The binder covers a surface made of three parts: an acidic loop, a hydrophobic patch where helices meet, and a helix end with exposed backbone groups. This surface belongs to a bacterial NTP pyrophosphohydrolase MazG-like domain-containing protein. All structures and binding outcomes described here are computed, not measured.

The target sequence is: MKQIKDKPTLRDLQNYIRDVGVERGFEDTTIPELFMYLSEEVGELAKAARQLTKMHTDSNSDKMEIDRELADVFSYVVDIANLLGVDMEEAFKEKEEINNKRVWNKKGA

The starting design, an 83-residue minibinder, is: SNAAEEDDPNGGVNSRANRAYIVRRIKAFLRKFRAGEFDGMSREMLRFFVLWGESLIKQYKKNEELVAAARELIAALRERLAQ

Modelled complex:
Amino acid sequence: MKQIKDKPTLRDLQNYIRDVGVERGFEDTTIPELFMYLSEEVGELAKAARQLTKMHTDSNSDKMEIDRELADVFSYVVDIANLLGVDMEEAFKEKEEINNKRVWNKKGA
Amino acid sequence: SNAAEEDDPNGGVNSRANRAYIVRRIKAFLRKFRAGEFDGMSREMLRFFVLWGESLIKQYKKNEELVAAARELIAALRERLAQ
């Protein structure tokens, strides 16, 4: 049984998501289905966020829903990355190198 | 040969575990595709999955099982695109 590290790196989370997916028997879930599930979960996150803004005096249960929906969205993104062969830490670093070469006059750089 | 045995001991997308995971998911995709579960898939998505399969072959060229599975999936996708 795989245990998540106390302070996991992004690669640690990619390994963890793959390993628990294997352990939980998700071999029938396909990449087309993962994109569909991701889209649905983003919708659930947006719904949860909108409900929170309408109920400013209600219980903290709505805030816990957003936390869970965010975790679900992230998990689908990570699983897709594993299947696309994308190391997310390296991909993020590469993208930020590109962004850092841009001229940003709004930031006073 | 070293082509069949390269492993990243720290895990990651180039590890033996991740290569096996990709193979399982390619085979599941192909099985469902042949069963008609994706008959409504757009031509744009079919093209994306061909490109995905080609990218896998390039990245994992030393893994014969993964390459063979990806090639089989690509062939099925291209057959539908040719319709």

The binder's first helix runs from target R18, D79 and L83 to the acidic loop at target E27 to T30. Its second helix lays aromatic rings over target I31, P32 and F35, and its N-terminal loop reaches target N15 and G85 to D87. Each mutant is made from the running best and compared with it, beginning with this design. Mutations are always in the binder, and target residues are identified as such.

The first mutant combines N18Q and I22M in the first helix, and scores far below the starting design. N18 hydrogen bonds to target R18 and the backbone of target N82, while I22 rests against target L83. Both replacements are longer and more flexible, which may spoil a close fit, but the mutant cannot be placed reliably on the target and neither mutation can be singled out.

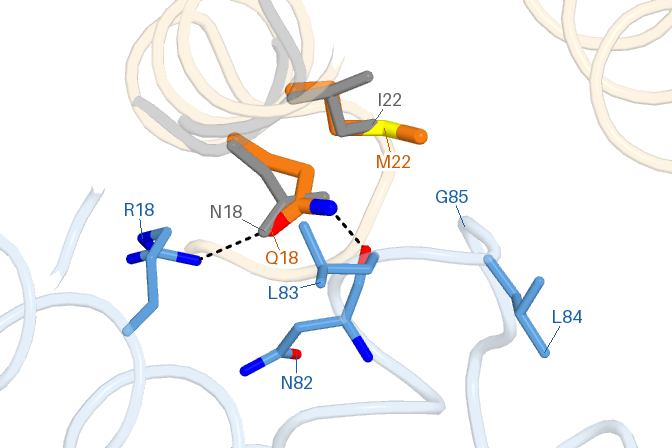
N18Q and I22M near target R18, N82 and L83, with old side chains in gray, new ones in orange and target residues in blue. Each close-up shows one of several predicted models, with close polar atoms joined by dashes; a bond that most other predictions lack is treated as absent in the text.

With N10M and V13S in the N-terminal loop, predicted binding is greatly reduced. N10 bonds to target N15 through its backbone, which methionine could also do. V13 lies against target G85, V86 and D87, where serine would offer less nonpolar surface. That is a plausible cause, although the mutations come together and the modelled complex is uncertain.

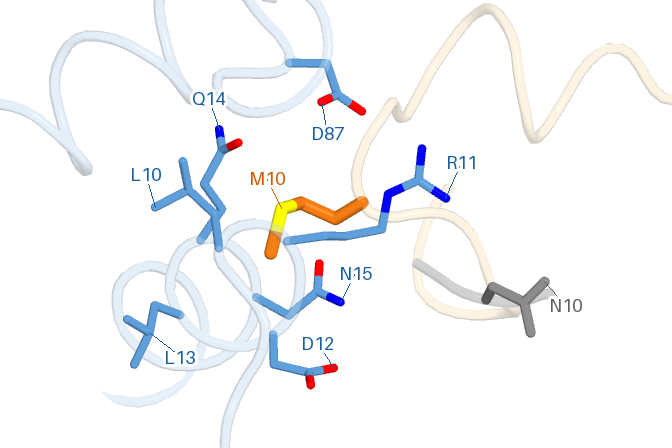
N10M near target Q14, N15 and D87, with the mutant laid onto the earlier design's pose.

A28N, in the first helix, leaves predicted binding essentially unchanged. Alanine only grazes target E27, D28 and T30, whereas asparagine hydrogen bonds to the backbone of target E27. The new bond may do little more than repay the cost of taking water from the amide. The mutation is not kept.

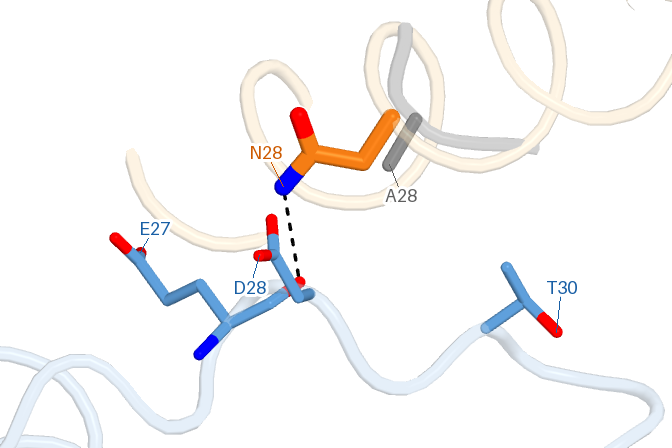
A28N beside target E27, D28 and T30.

W52T, in the second helix, is strongly disfavored by the calculation. Tryptophan covers target I31 and L84 and hydrogen bonds to the backbone of target L83, combining a broad nonpolar face with a polar anchor. Threonine is probably too short for either role, and no dependable binding arrangement emerges.

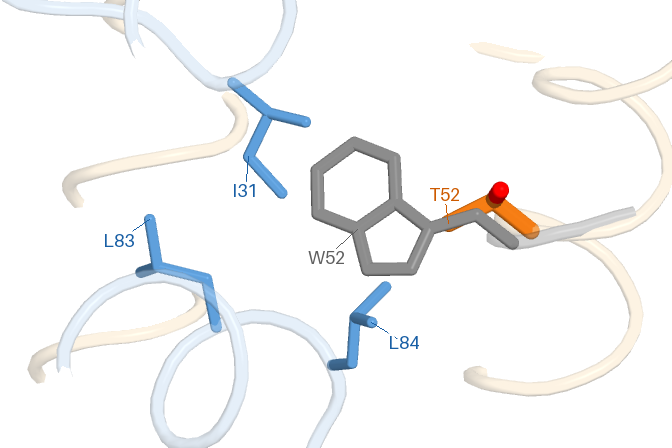
W52T near target I31, L83 and L84, with the mutant laid onto the earlier design's pose.

I22V is predicted to weaken binding. Both side chains touch target L83, so the contacts alone do not explain the difference. Valine is one carbon smaller and may fill the space beside that leucine less completely.

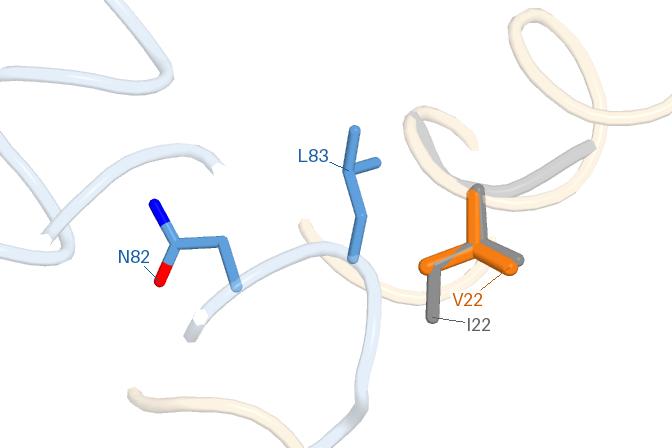
I22V beside target N82 and L83.

R25N, in the first helix, scores above the starting design. Arginine forms a salt bridge with target D79, bonds to the backbone of target T29, and leans on target T29 and L83. Asparagine gives up the salt bridge but bonds to the backbones of target E27 and T29, still touching target L83. Nearby, Y21 gains contact with target E27. A compact amide may suit the loop's backbone better than a long charged chain does. This mutant becomes the running best.

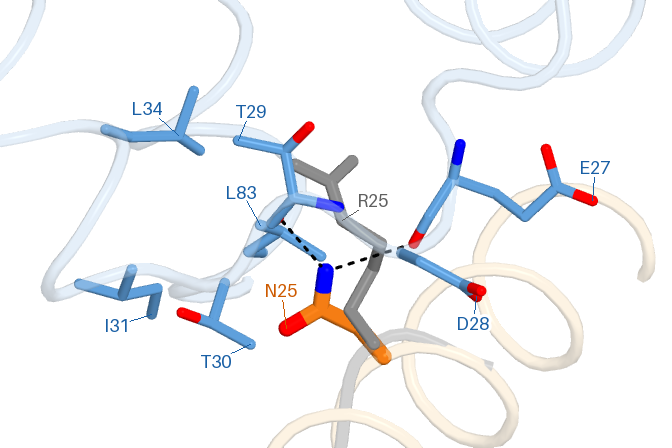
R25N among target E27, T29, I31 and L83.

Introducing N18Y and N25Y together is computed to be highly unfavorable. Both asparagines hydrogen bond to target backbone, at N82 and in the acidic loop respectively. Bulky rings may not fit where the chains approach so closely, but there is no trustworthy model of the complex to show which site suffers.

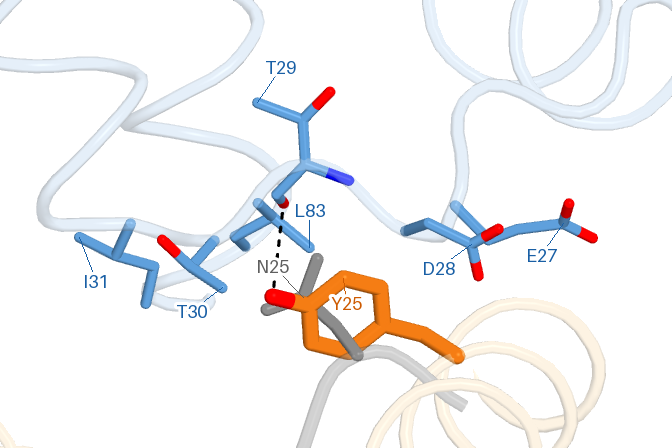
N25Y near target E27, T29 and L83.

The pair V23L and F38Y improves predicted binding. Position 23, in the first helix, has no lasting contact with the target before or after. F38, in the loop between the helices, lies against target T30 and P32. Tyrosine keeps the proline contact and adds hydrogen bonds to target T30 and E33. Its hydroxyl is the likelier source of the gain, although V23L could contribute from within the binder. Both mutations join R25N in the running best.

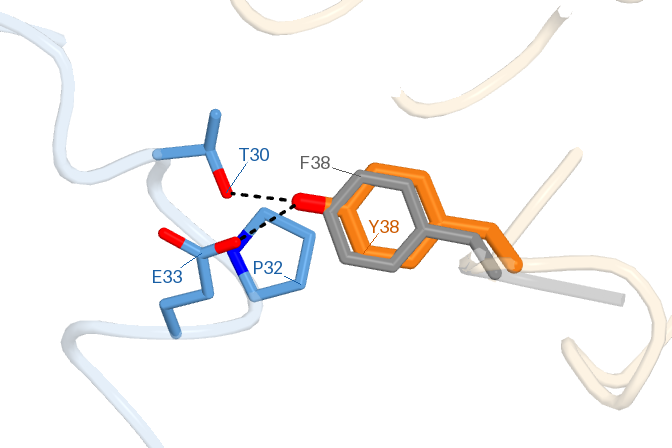
F38Y beside target T30, P32 and E33.

A mutant carrying V13T and Q59A scores far below the running best. Threonine resembles valine in shape and stays against target G85 and V86, but loses target D87. In the second helix, Q59 touches target G85 and bonds to its backbone, and alanine does neither. Both mutations thus loosen the modelled hold on the same target loop, and their effects cannot be separated.

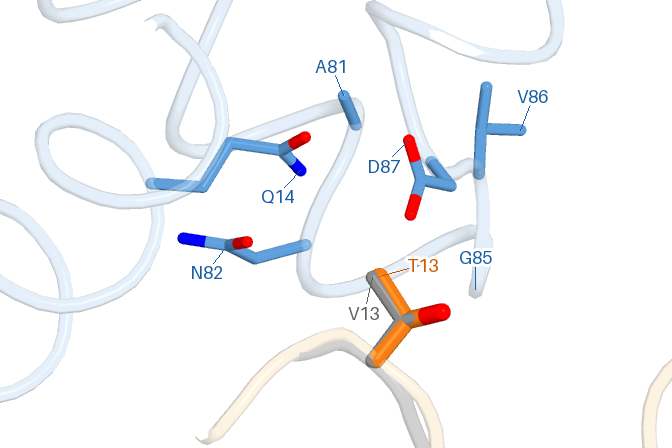
V13T against target G85, V86 and D87.

Predicted binding is about the same with E5D. Neither residue engages the target consistently from this part of the N-terminal loop, and the negative charge is preserved. The running best retains E5.

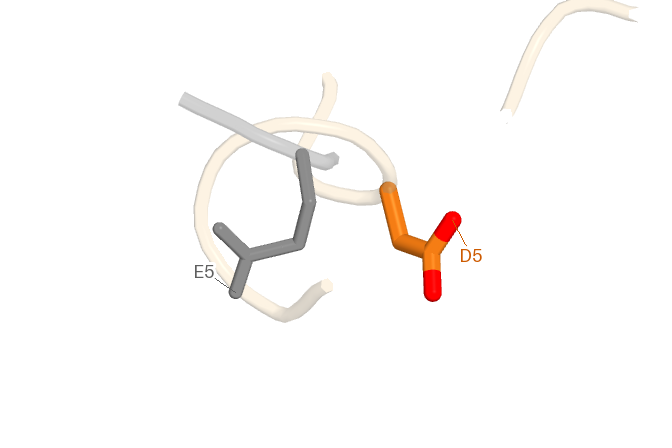
E5D, with the old binder laid onto the new pose and no target residue close enough to draw.

E44K, a charge reversal in the second helix, is predicted to strengthen binding. Neither side chain makes a persistent target contact, and the differences appear elsewhere. N25 trades its bond to the backbone of target E27 for one to the backbone of target I31 and gains contact with target T30. F29 also reaches target I31, while A28 leaves target D28. The effect seems indirect, perhaps through longer-range attraction to an acidic surface or a small shift of the helices. E44K is carried forward.

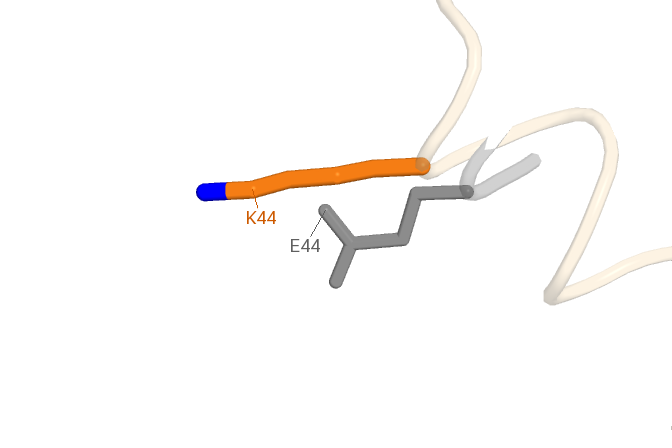
E44K, with no target residue close enough to draw.

F49I with Q59Y, both in the second helix, is disfavored by the calculation. F49 spans target I31, P32 and F35, whereas isoleucine reaches only target I31, although M45 now meets target P32. Tyrosine at position 59 loses glutamine's contact and hydrogen bond with target G85. Either the thinner hydrophobic cover or the missing bond could account for the result.

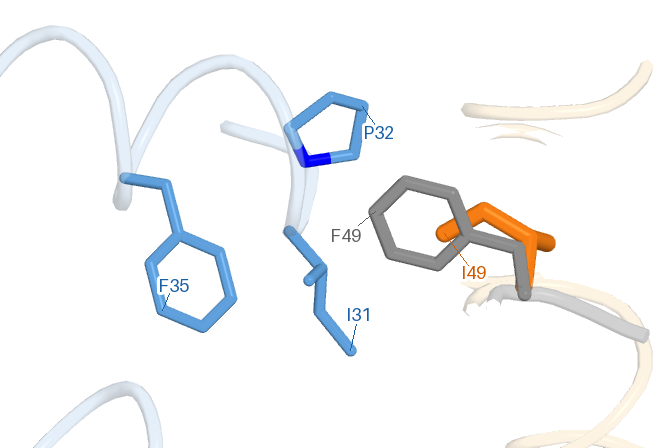
F49I beside target I31, P32 and F35.

F29I, in the first helix, sharply reduces predicted binding. The phenyl ring lies across target T30, I31 and P32. Isoleucine loses target I31, and Y38 fits less closely against target E33. The penalty is large for so modest a change in contacts, suggesting that a flat ring fills this site in a way a branched chain cannot.

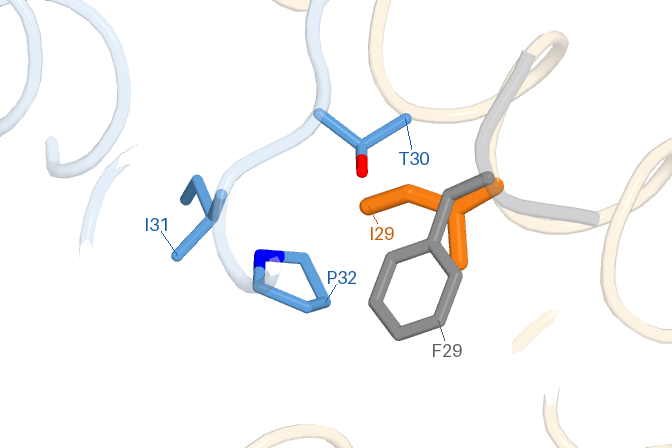
F29I against target T30, I31 and P32.

Y21F, also in the first helix, scores below the running best. Tyrosine sits among target R18, V22, D79 and L83 and hydrogen bonds to the aspartate. Phenylalanine stays in the site and picks up target E27 and N82, but loses target D79 entirely. The hydroxyl's bond to the carboxylate appears to be worth more than the new contacts.

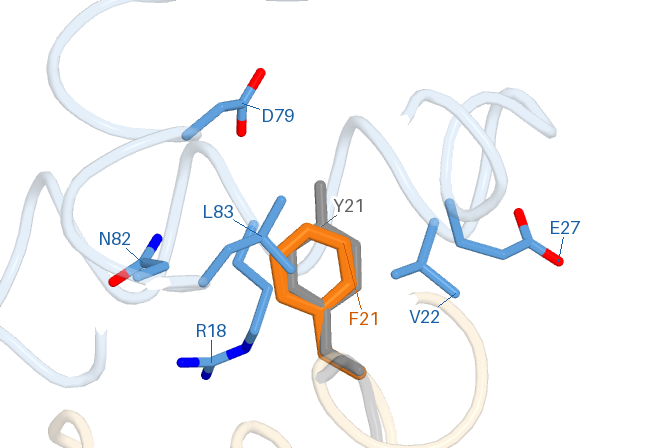
Y21F among target R18, V22, D79 and L83.

K32Y is computed to be unfavorable. From the first helix, lysine forms salt bridges with target D28 and E33, bonds to the backbone of target D28 and touches target T30. Tyrosine keeps only the threonine contact, and Y38 loses its hold on target E33. A positive charge seems better suited than a neutral ring to this place between carboxylates.

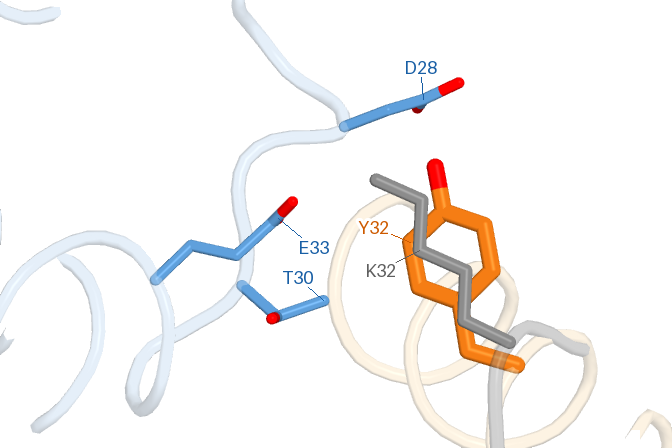
K32Y near target D28, T30 and E33.

With E5Q, predicted binding is reduced. Position 5 still has no regular partner on the target, so local contacts offer no explanation. Farther away, N25 and F29 lose the interactions with target T30 and I31 that arrived with E44K, though how the mutation would cause this is unclear.

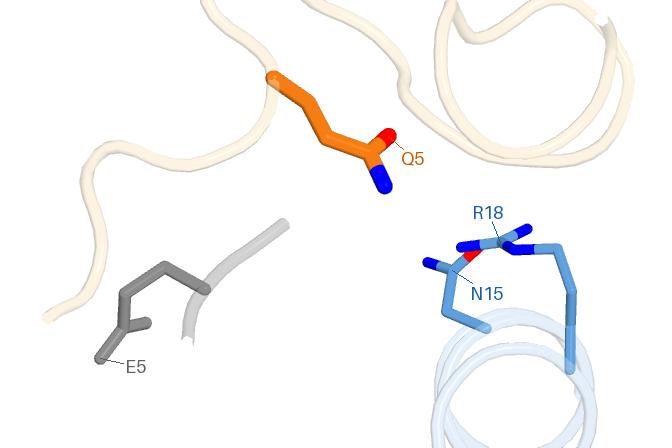
E5Q with target N15 and R18, the old binder laid onto the new pose.

V13L is predicted to weaken binding greatly. Leucine touches target G85, V86 and D87 just as valine does, but neighboring G12 loses its backbone hydrogen bond to target N15, and N25 shifts from target I31 back toward target E27. The larger side chain may displace the N-terminal loop. Keeping the same partners evidently does not guarantee the same fit.

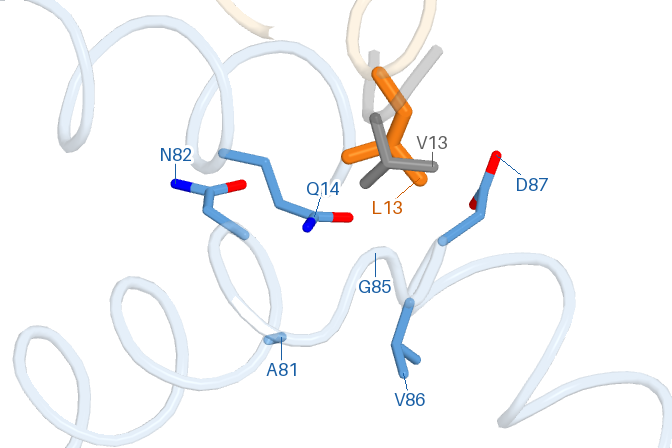
V13L against target G85, V86 and D87.

Together, R31K and A35R in the first helix score below the running best. R31 forms a salt bridge with target D28, which the shorter lysine does not maintain despite its charge. Position 35 makes no sustained contact as either alanine or arginine. The lost bridge is a likely cause, though it is not tested alone, and the extra positive charge does not rescue the mutant.

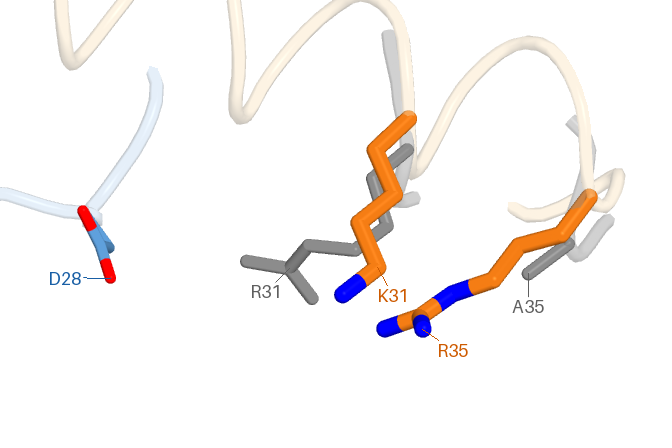
R31K and A35R with target D28.

Y21W is computed to be strongly unfavorable. Like phenylalanine, tryptophan touches target R18, V22, E27, N82 and L83 and loses the bond to target D79. N25 also loses its bond to target I31, and both N25 and F29 part from target T30. Since the penalty exceeds that of Y21F, the larger ring may disturb the seating of the first helix as well.

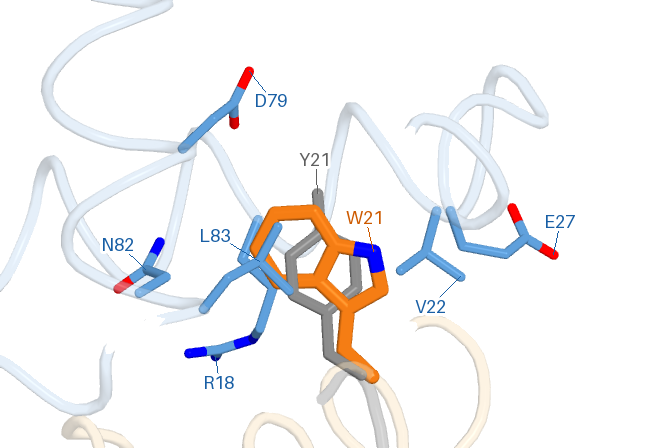
Y21W among target R18, V22, D79 and L83.

The best design overall carries V23L, R25N, F38Y and E44K. It scores far above the starting design, and its interface is predicted with confidence.

Its sequence is: SNAAEEDDPNGGVNSRANRAYILRNIKAFLRKFRAGEYDGMSRKMLRFFVLWGESLIKQYKKNEELVAAARELIAALRERLAQ

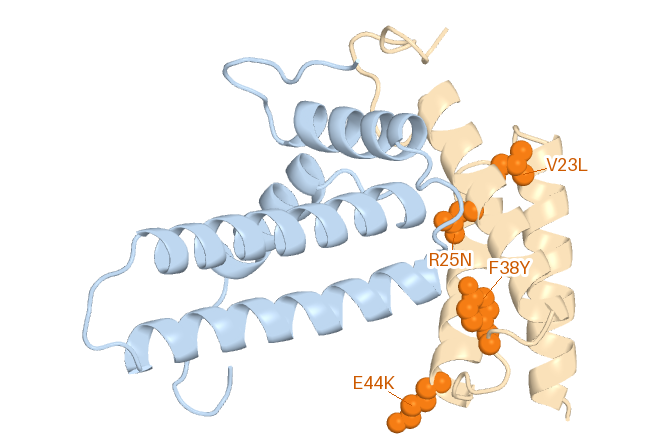
The whole final complex, with the target in pale blue, the binder in pale orange and the side chains that differ from the start as orange spheres.

Against this target, the predictions favor aromatic side chains over the hydrophobic patch: F29 across target T30 to P32, W52 on target I31 and L84, and probably F49 reaching target F35. Where a ring meets a carboxylate, they favor tyrosine, as with Y21 at target D79 and, less certainly, Y38 at target E33. Aliphatic positions call for a close match in size, with valine at 13 against target G85 to D87 and isoleucine at 22 against target L83.

Along exposed target backbone, the calculation favors a small amide at position 25, and the paired mutants are consistent with keeping N18 and Q59. Target D28 and E33 are best met by positive side chains that reach them, K32 and probably R31, while lysine is preferred to glutamate at position 44 even without direct contact. The changes to avoid are replacing the interface rings with smaller branched side chains, enlarging positions 13 or 21, and giving up the polar contacts of Y21 and K32.